# Reading a minibinder interface with HypA, side chain by side chain

The target is the bacterial hydrogenase maturation factor HypA.

Target sequence: MHELSITEELLKTIVAKAEEAKARKISRINLVIGEYAGVVEDSVKMCFDILSQDTMAKGALLEFKRIPAEFRCRLCGHTFPSGQHALVCPKCQGWNAEVIAGNEFFIESIEVDDESQSS

Starting minibinder: NRRRRGRRRIPILVVFFPRGEESGLRMFMEVFEEALEEEANRRVRRFAFRELREIEEGYRFIIDFDDELEDEEGLRFLEELMRRYRERRRRQ

In silico complex, binder last:
Amino acid sequence: MHELSITEELLKTIVAKAEEAKARKISRINLVIGEYAGVVEDSVKMCFDILSQDTMAKGALLEFKRIPAEFRCRLCGHTFPSGQHALVCPKCQGWNAEVIAGNEFFIESIEVDDESQSS
Amino acid sequence: NRRRRGRRRIPILVVFFPRGEESGLRMFMEVFEEALEEEANRRVRRFAFRELREIEEGYRFIIDFDDELEDEEGLRFLEELMRRYRERRRRQ
Repeated sequence: MHELSITEELLKTIVAKAEEAKARKISRINLVIGEYAGVVEDSVKMCFDILSQDTMAKGALLEFKRIPAEFRCRLCGHTFPSGQHALVCPKCQGWNAEVIAGNEFFIESIEVDDESQSS
Repeated sequence: NRRRRGRRRIPILVVFFPRGEESGLRMFMEVFEEALEEEANRRVRRFAFRELREIEEGYRFIIDFDDELEDEEGLRFLEELMRRYRERRRRQ
């Protein structure tokens, strides 16, 4: 599954970073997901829950920031947001558009807990 | 320094570029190098590094920092980097 493979790589990366930082636990993962990233938020959450069980990321809060899609018509140069006909240029009715924003998927930062603080 | 705050935010950026988006990857890498070159804080220039890794779905680009850099310094740089990247995308 697409999201499973991506989530596994993401998890390995942030766990390695948290270990390097000598953290006890990853408490939050801040993600950015574009409307046209080809990744489903709920699928990432499900994969994370499964994959993180035996890691320091277990129970971490996944925070998603969403980015709307933006396109540029290759025929007339008009830029437009996602609409009912997402890849059809509203100015010239052409079907040849490129994505210029909203195809991003990335971790922006993580939050970690250090050693237990009972005192 | 061994002092801890209990909870802290760690600077790391992990970006995925699917196959077919190599021009986006190249632009992001160019923006990163420009931002790093223009960075006034010499510690950021010294302790920032990047890693590009090919995966089945495309490319994973990581910007990370040596543990000698203060986390806030890294976080500030990443915020500026993302601002530059989004601006560059809109001007293309």

All structures and binding effects here are computed rather than measured, and would need confirming at the bench.

## The paired strands and the third helix

Problem: Binder Pro11, in a loop, grazes target Lys17, while Val15, on the binder's second strand, rests against target Phe106. Would ordering P11D+V15F give a better binder than the start?

Solution: No, it is predicted to be worse. Phe15 still meets target Phe106, and Asp11 only brushes target Glu108 and Ser109. Binder Phe16 loses target Ile6, but neither mutation can be blamed individually.

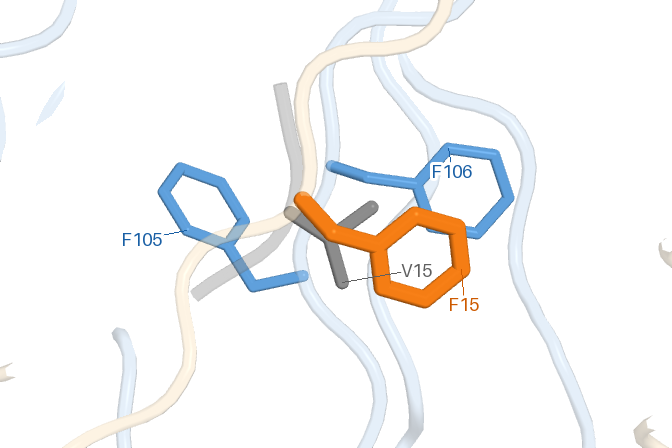
V15F beside target Phe105 and Phe106, with the old side chain gray, the new one orange and target residues blue. Dashes in these pictures mark polar contacts in a single prediction; the text follows the consensus of the predictions, so the two can differ.

Problem: Binder Phe16, on the second strand, touches target Ile6 and forms a backbone hydrogen bond with target Phe105. Does F16S reduce affinity?

Solution: No, predicted affinity stays about the same. Serine gives up the Ile6 contact but keeps the backbone bond, which may matter more here than the ring.

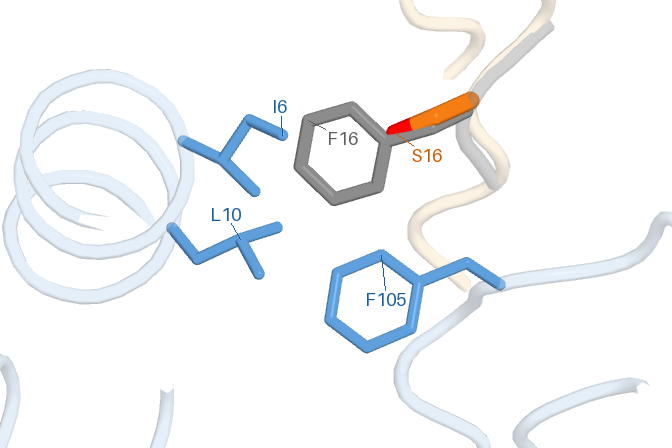
F16S near target Ile6, Leu10 and Phe105.

Problem: Arg89, on the binder's third helix, lies against target Ile100, hydrogen-bonds to its backbone and to target Asn103, and forms a salt bridge with target Glu104. How would binding shift with R89I?

Solution: It is not expected to shift appreciably. Isoleucine sits against target Ile100 and Ala101, and this nonpolar contact may offset the lost polar bonds.

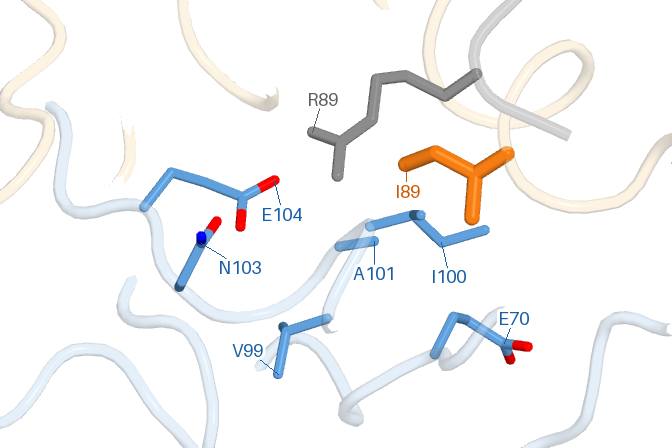
R89I among target Ile100, Ala101, Asn103 and Glu104.

Problem: Binder Ile10, on the first strand, nestles among target Lys17, Ile110 and Val112. Binder Leu13, on the second, touches target Phe106 and Glu108. Does I10F+L13N lose affinity?

Solution: Yes, the predicted loss is large, and the variant cannot be placed reliably on HypA. The ring may crowd its site, or asparagine may be too polar for Phe106, but the pair cannot tell us which. The start remains the incumbent, the best design so far.

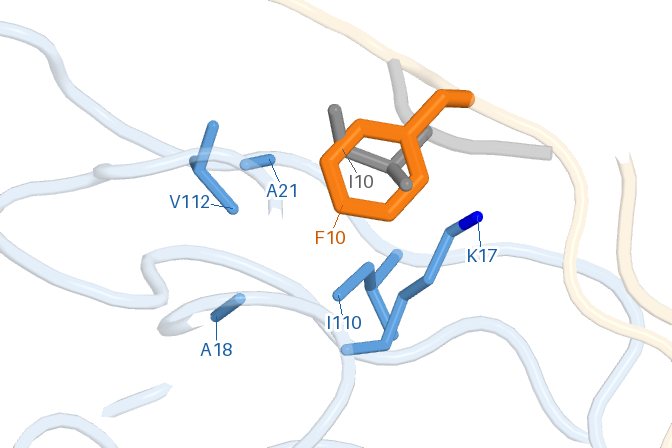
I10F among target Lys17, Ala21, Ile110 and Val112.

Problem: Ile12, in the loop between the binder's first two strands, touches target Lys17. Is I12L affinity-enhancing, affinity-reducing or neutral?

Solution: Affinity-enhancing, by prediction, and it becomes the incumbent. Leucine keeps Lys17 and also reaches target Ile14. Branching one carbon farther from the backbone probably fits this helix face better.

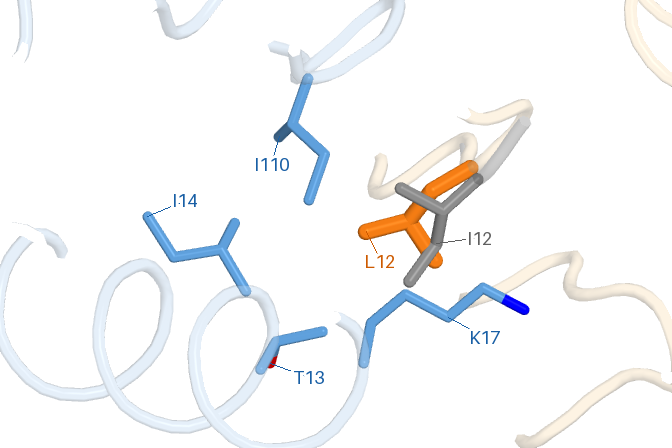
I12L beside target Thr13, Ile14, Lys17 and Ile110.

Problem: In the incumbent, binder Arg89 bonds to the backbone of target Val99 and Ile100, and to target Asn103 and Glu104. Should R89H be considered a downgrade?

Solution: Yes, a predicted downgrade. Histidine holds on to Ile100 alone, plausibly because it is shorter and mostly uncharged. Isoleucine sheds the polar bonds without penalty, however, so their loss is not the whole explanation.

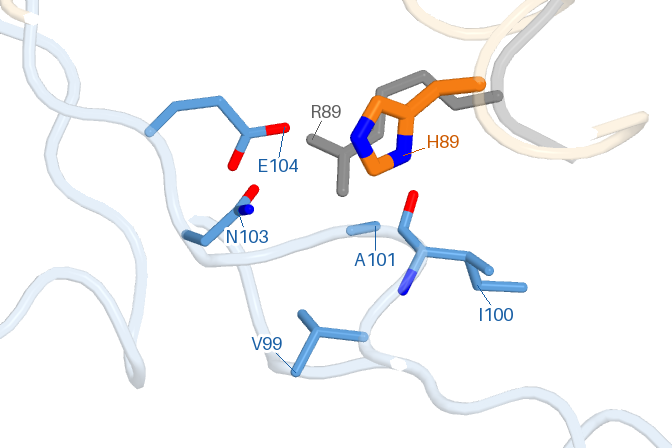
R89H near target Val99, Ile100, Asn103 and Glu104.

Problem: Binder Ile10 touches target Lys17 and Val112 and pairs its backbone with target Ile110. Would ordering I10R give a better binder?

Solution: No, it is predicted to be far worse, with no dependable bound arrangement. A long, charged side chain probably suits neither this largely nonpolar site nor the positive charge of Lys17.

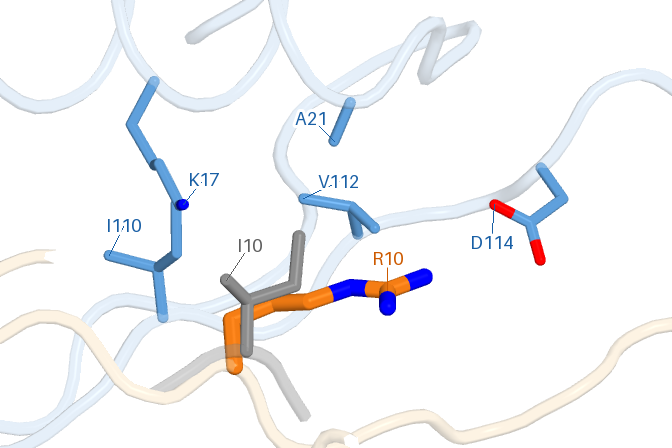
I10R overlaid on the earlier design's pose, near target Lys17, Ile110 and Val112.

Problem: Binder Leu13 leans on target Phe106. Does L13Y reduce affinity?

Solution: Yes, it reduces computed affinity. Tyrosine touches target Phe106 and Glu108, and binder Arg9 gains a salt bridge to that glutamate. These added contacts do not explain the decline.

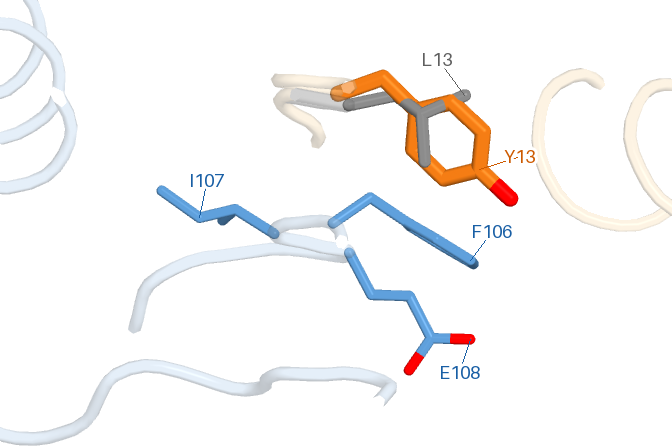
L13Y beside target Phe106, Ile107 and Glu108.

## The target's helix and the binder's periphery

Problem: Phe49, on the binder's third strand, has no lasting contact with HypA. How would binding shift with F49R?

Solution: It is predicted to strengthen, so F49R joins I12L in the incumbent. Arginine forms a salt bridge with Glu20 on the target's helix. That attraction appears to outweigh repulsion from nearby target Lys17.

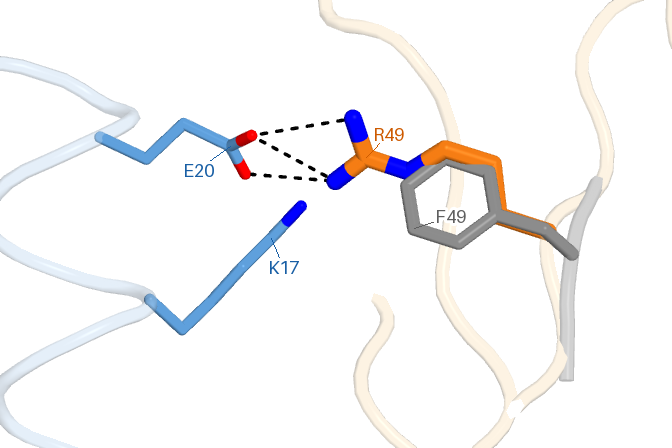
F49R near target Lys17 and Glu20.

Problem: Binder Ile10 sits against target Lys17 and Val112, and binder Arg49 now pairs with target Glu20. Does I10V+R49W lose affinity?

Solution: Yes, modelled affinity falls sharply. Valine keeps the same partners, while tryptophan loses the salt bridge and finds no stable replacement. The missing charge pair and a less filled site at position 10 could both contribute.

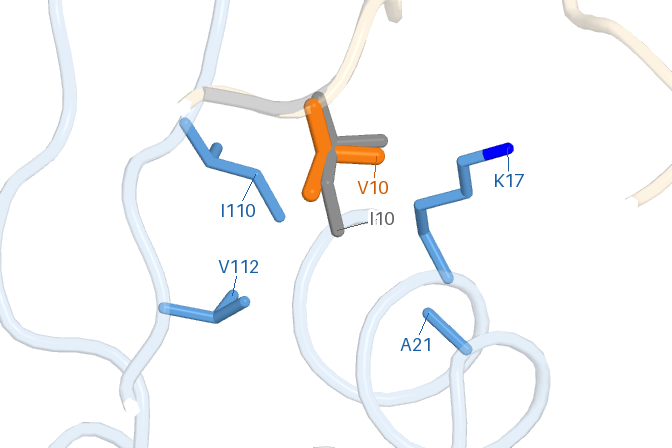
I10V among target Lys17, Ala21, Ile110 and Val112.

Problem: Binder Arg7, on the first strand, touches target Ser27 and forms a salt bridge with target Asp113. Binder Glu21, in a loop, skims target Asn103. Is R7V+E21D affinity-enhancing, affinity-reducing or neutral?

Solution: Neutral in the prediction. Valine makes only glancing contacts, and aspartate has no steady partner. The lost salt bridge may be worth little at the interface edge, where water competes for charges.

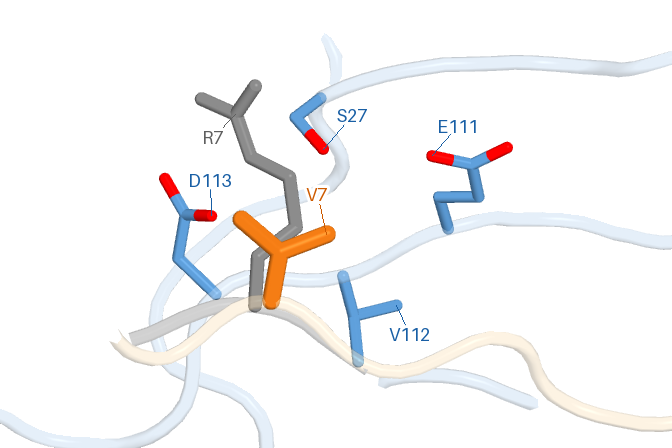
R7V near target Ser27, Glu111, Val112 and Asp113.

Problem: Ser23, on the binder's first helix, makes no sustained target contact. Should S23R be considered a downgrade?

Solution: No, it is computed to be essentially a lateral move. Binder Arg53 and Ile62 pick up contacts with target Thr13, but the new arginine seems too distant to engage HypA itself.

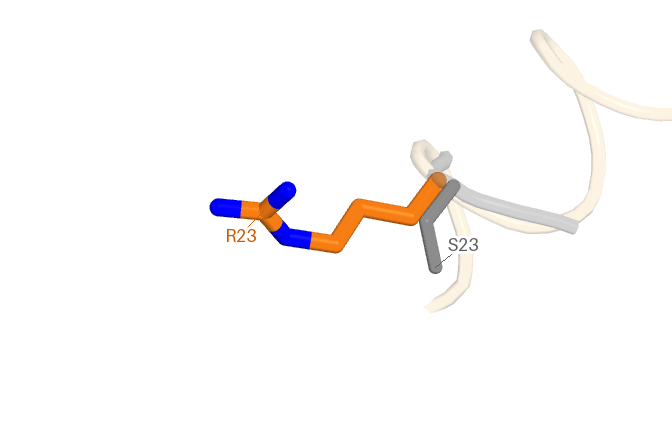
S23R, with no target residue close enough to draw.

Problem: Binder Val15 touches target Phe106, and Arg60, on the binder's fourth strand, lies along target Glu9. Would ordering V15F+R60F give a better binder?

Solution: Yes, it is predicted to be better, and both mutations enter the incumbent. Phe15 meets target Glu104 and Phe106, while Phe60 covers target Ile6, Glu9 and Leu10. Binder Arg53 also gains a salt bridge to Glu9. Covering nonpolar helix surface plausibly helps, but neither mutation is tested alone, and V15F also appears in the unfavorable pair with P11D.

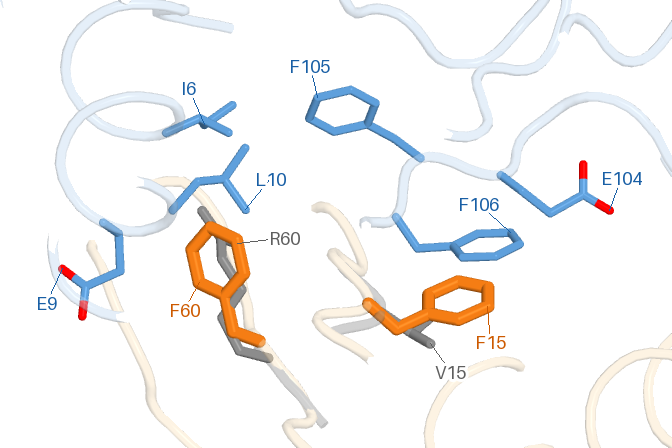
V15F+R60F with target Ile6, Glu9, Leu10, Glu104 and Phe106.

## The sheet face and the interface edges

Problem: Binder Leu13 still rests on target Phe106, now alongside binder Phe15. Does L13F reduce affinity?

Solution: No, predicted affinity is essentially unchanged. Phenylalanine touches target Phe106 and Glu108, as tyrosine does. Tyrosine's penalty may therefore come from its hydroxyl, although the two are tested in different incumbents.

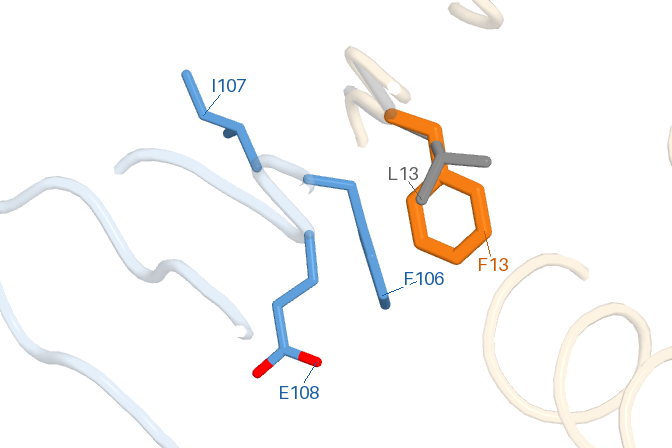
L13F beside target Phe106, Ile107 and Glu108.

Problem: On the first strand, binder Arg8 pairs its backbone with target Val112, hydrogen-bonds to the backbone of target Ala21, and forms a salt bridge with target Asp114. Binder Arg9 touches target Ser109 and Glu111. How would binding shift with R8H+R9Q?

Solution: It is expected to stay about level. Histidine loses the Ala21 bond and the salt bridge but keeps the backbone pairing, while glutamine hydrogen-bonds to Ser109. This stretch seems to depend more on its backbone than on its charges.

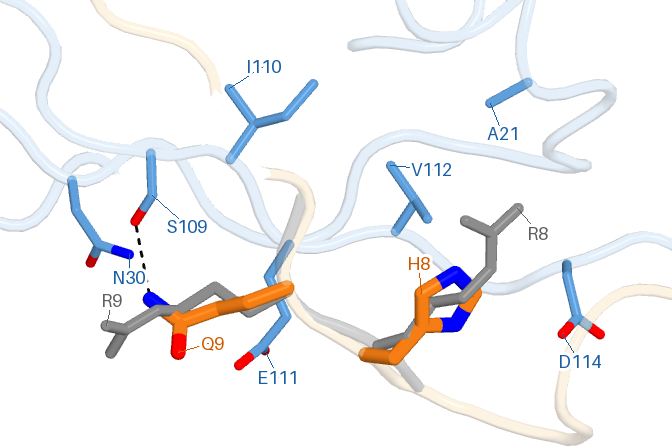
R8H+R9Q near target Ala21, Ser109, Glu111, Val112 and Asp114.

Problem: Binder Arg89 retains its polar network with target Val99, Ile100, Asn103 and Glu104, and its backbone bonds to target Arg72. Does R89L lose affinity?

Solution: No, computed affinity is preserved, although leucine only grazes target Arg72, Ile100 and Glu104. The network appears dispensable, and the contacts leave histidine's penalty unexplained.

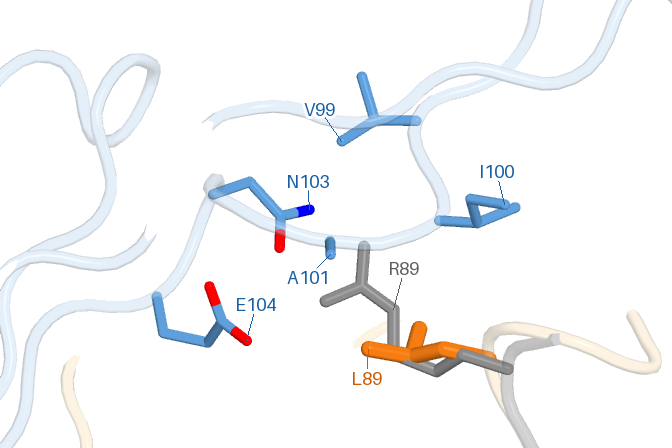
R89L among target Val99, Ile100, Asn103 and Glu104.

Problem: Binder Glu57, in the loop between the third and fourth strands, hydrogen-bonds to target Ser5. Is E57S affinity-enhancing, affinity-reducing or neutral?

Solution: It is predicted to be neutral, so the incumbent stands. Serine makes only faint contact with target His2, Ser5 and Ile6, suggesting that the original bond adds little.

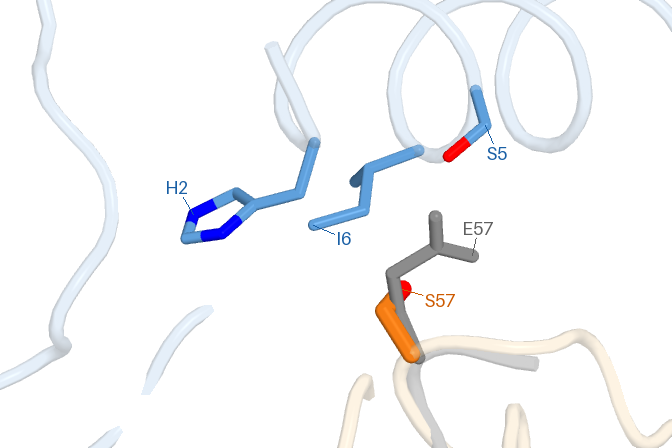
E57S near target His2, Ser5 and Ile6.

## The whole interface

The best design carries I12L+V15F+F49R+R60F and is predicted to bind far better than the start, with a confidently modelled interface.

Final sequence: NRRRRGRRRIPLLVFFFPRGEESGLRMFMEVFEEALEEEANRRVRRFARRELREIEEGYFFIIDFDDELEDEEGLRFLEELMRRYRERRRRQ

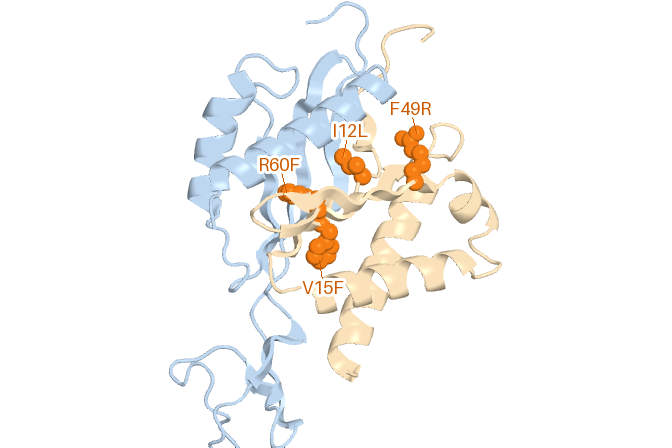
The final complex, with the target pale blue, the binder pale orange and side chains that differ from the start as orange spheres.

The predictions favor a binder that extends HypA's sheet, pairing the backbones of binder positions 8, 10, 12, 14 and 16 with target Val112, Ile110, Ser109, Ile107 and Phe105. Along this seam they favor aliphatic side chains: isoleucine at 10 against target Lys17 and Val112, and leucine at 12 reaching target Ile14.

On the target's helix, they favor binder Arg49 opposite Glu20. Phenylalanines at binder positions 15 and 60 are favored as a pair, covering target Phe106 and the Ile6 and Leu10 patch, respectively. Binder position 13 accepts leucine or phenylalanine, and the charged side chains at 7, 8, 9, 21, 57 and 89 appear replaceable.

The predictions argue most strongly against arginine at binder position 10, and both paired variants that alter Ile10 also fare far worse. They likewise advise against tyrosine at 13 and histidine at 89.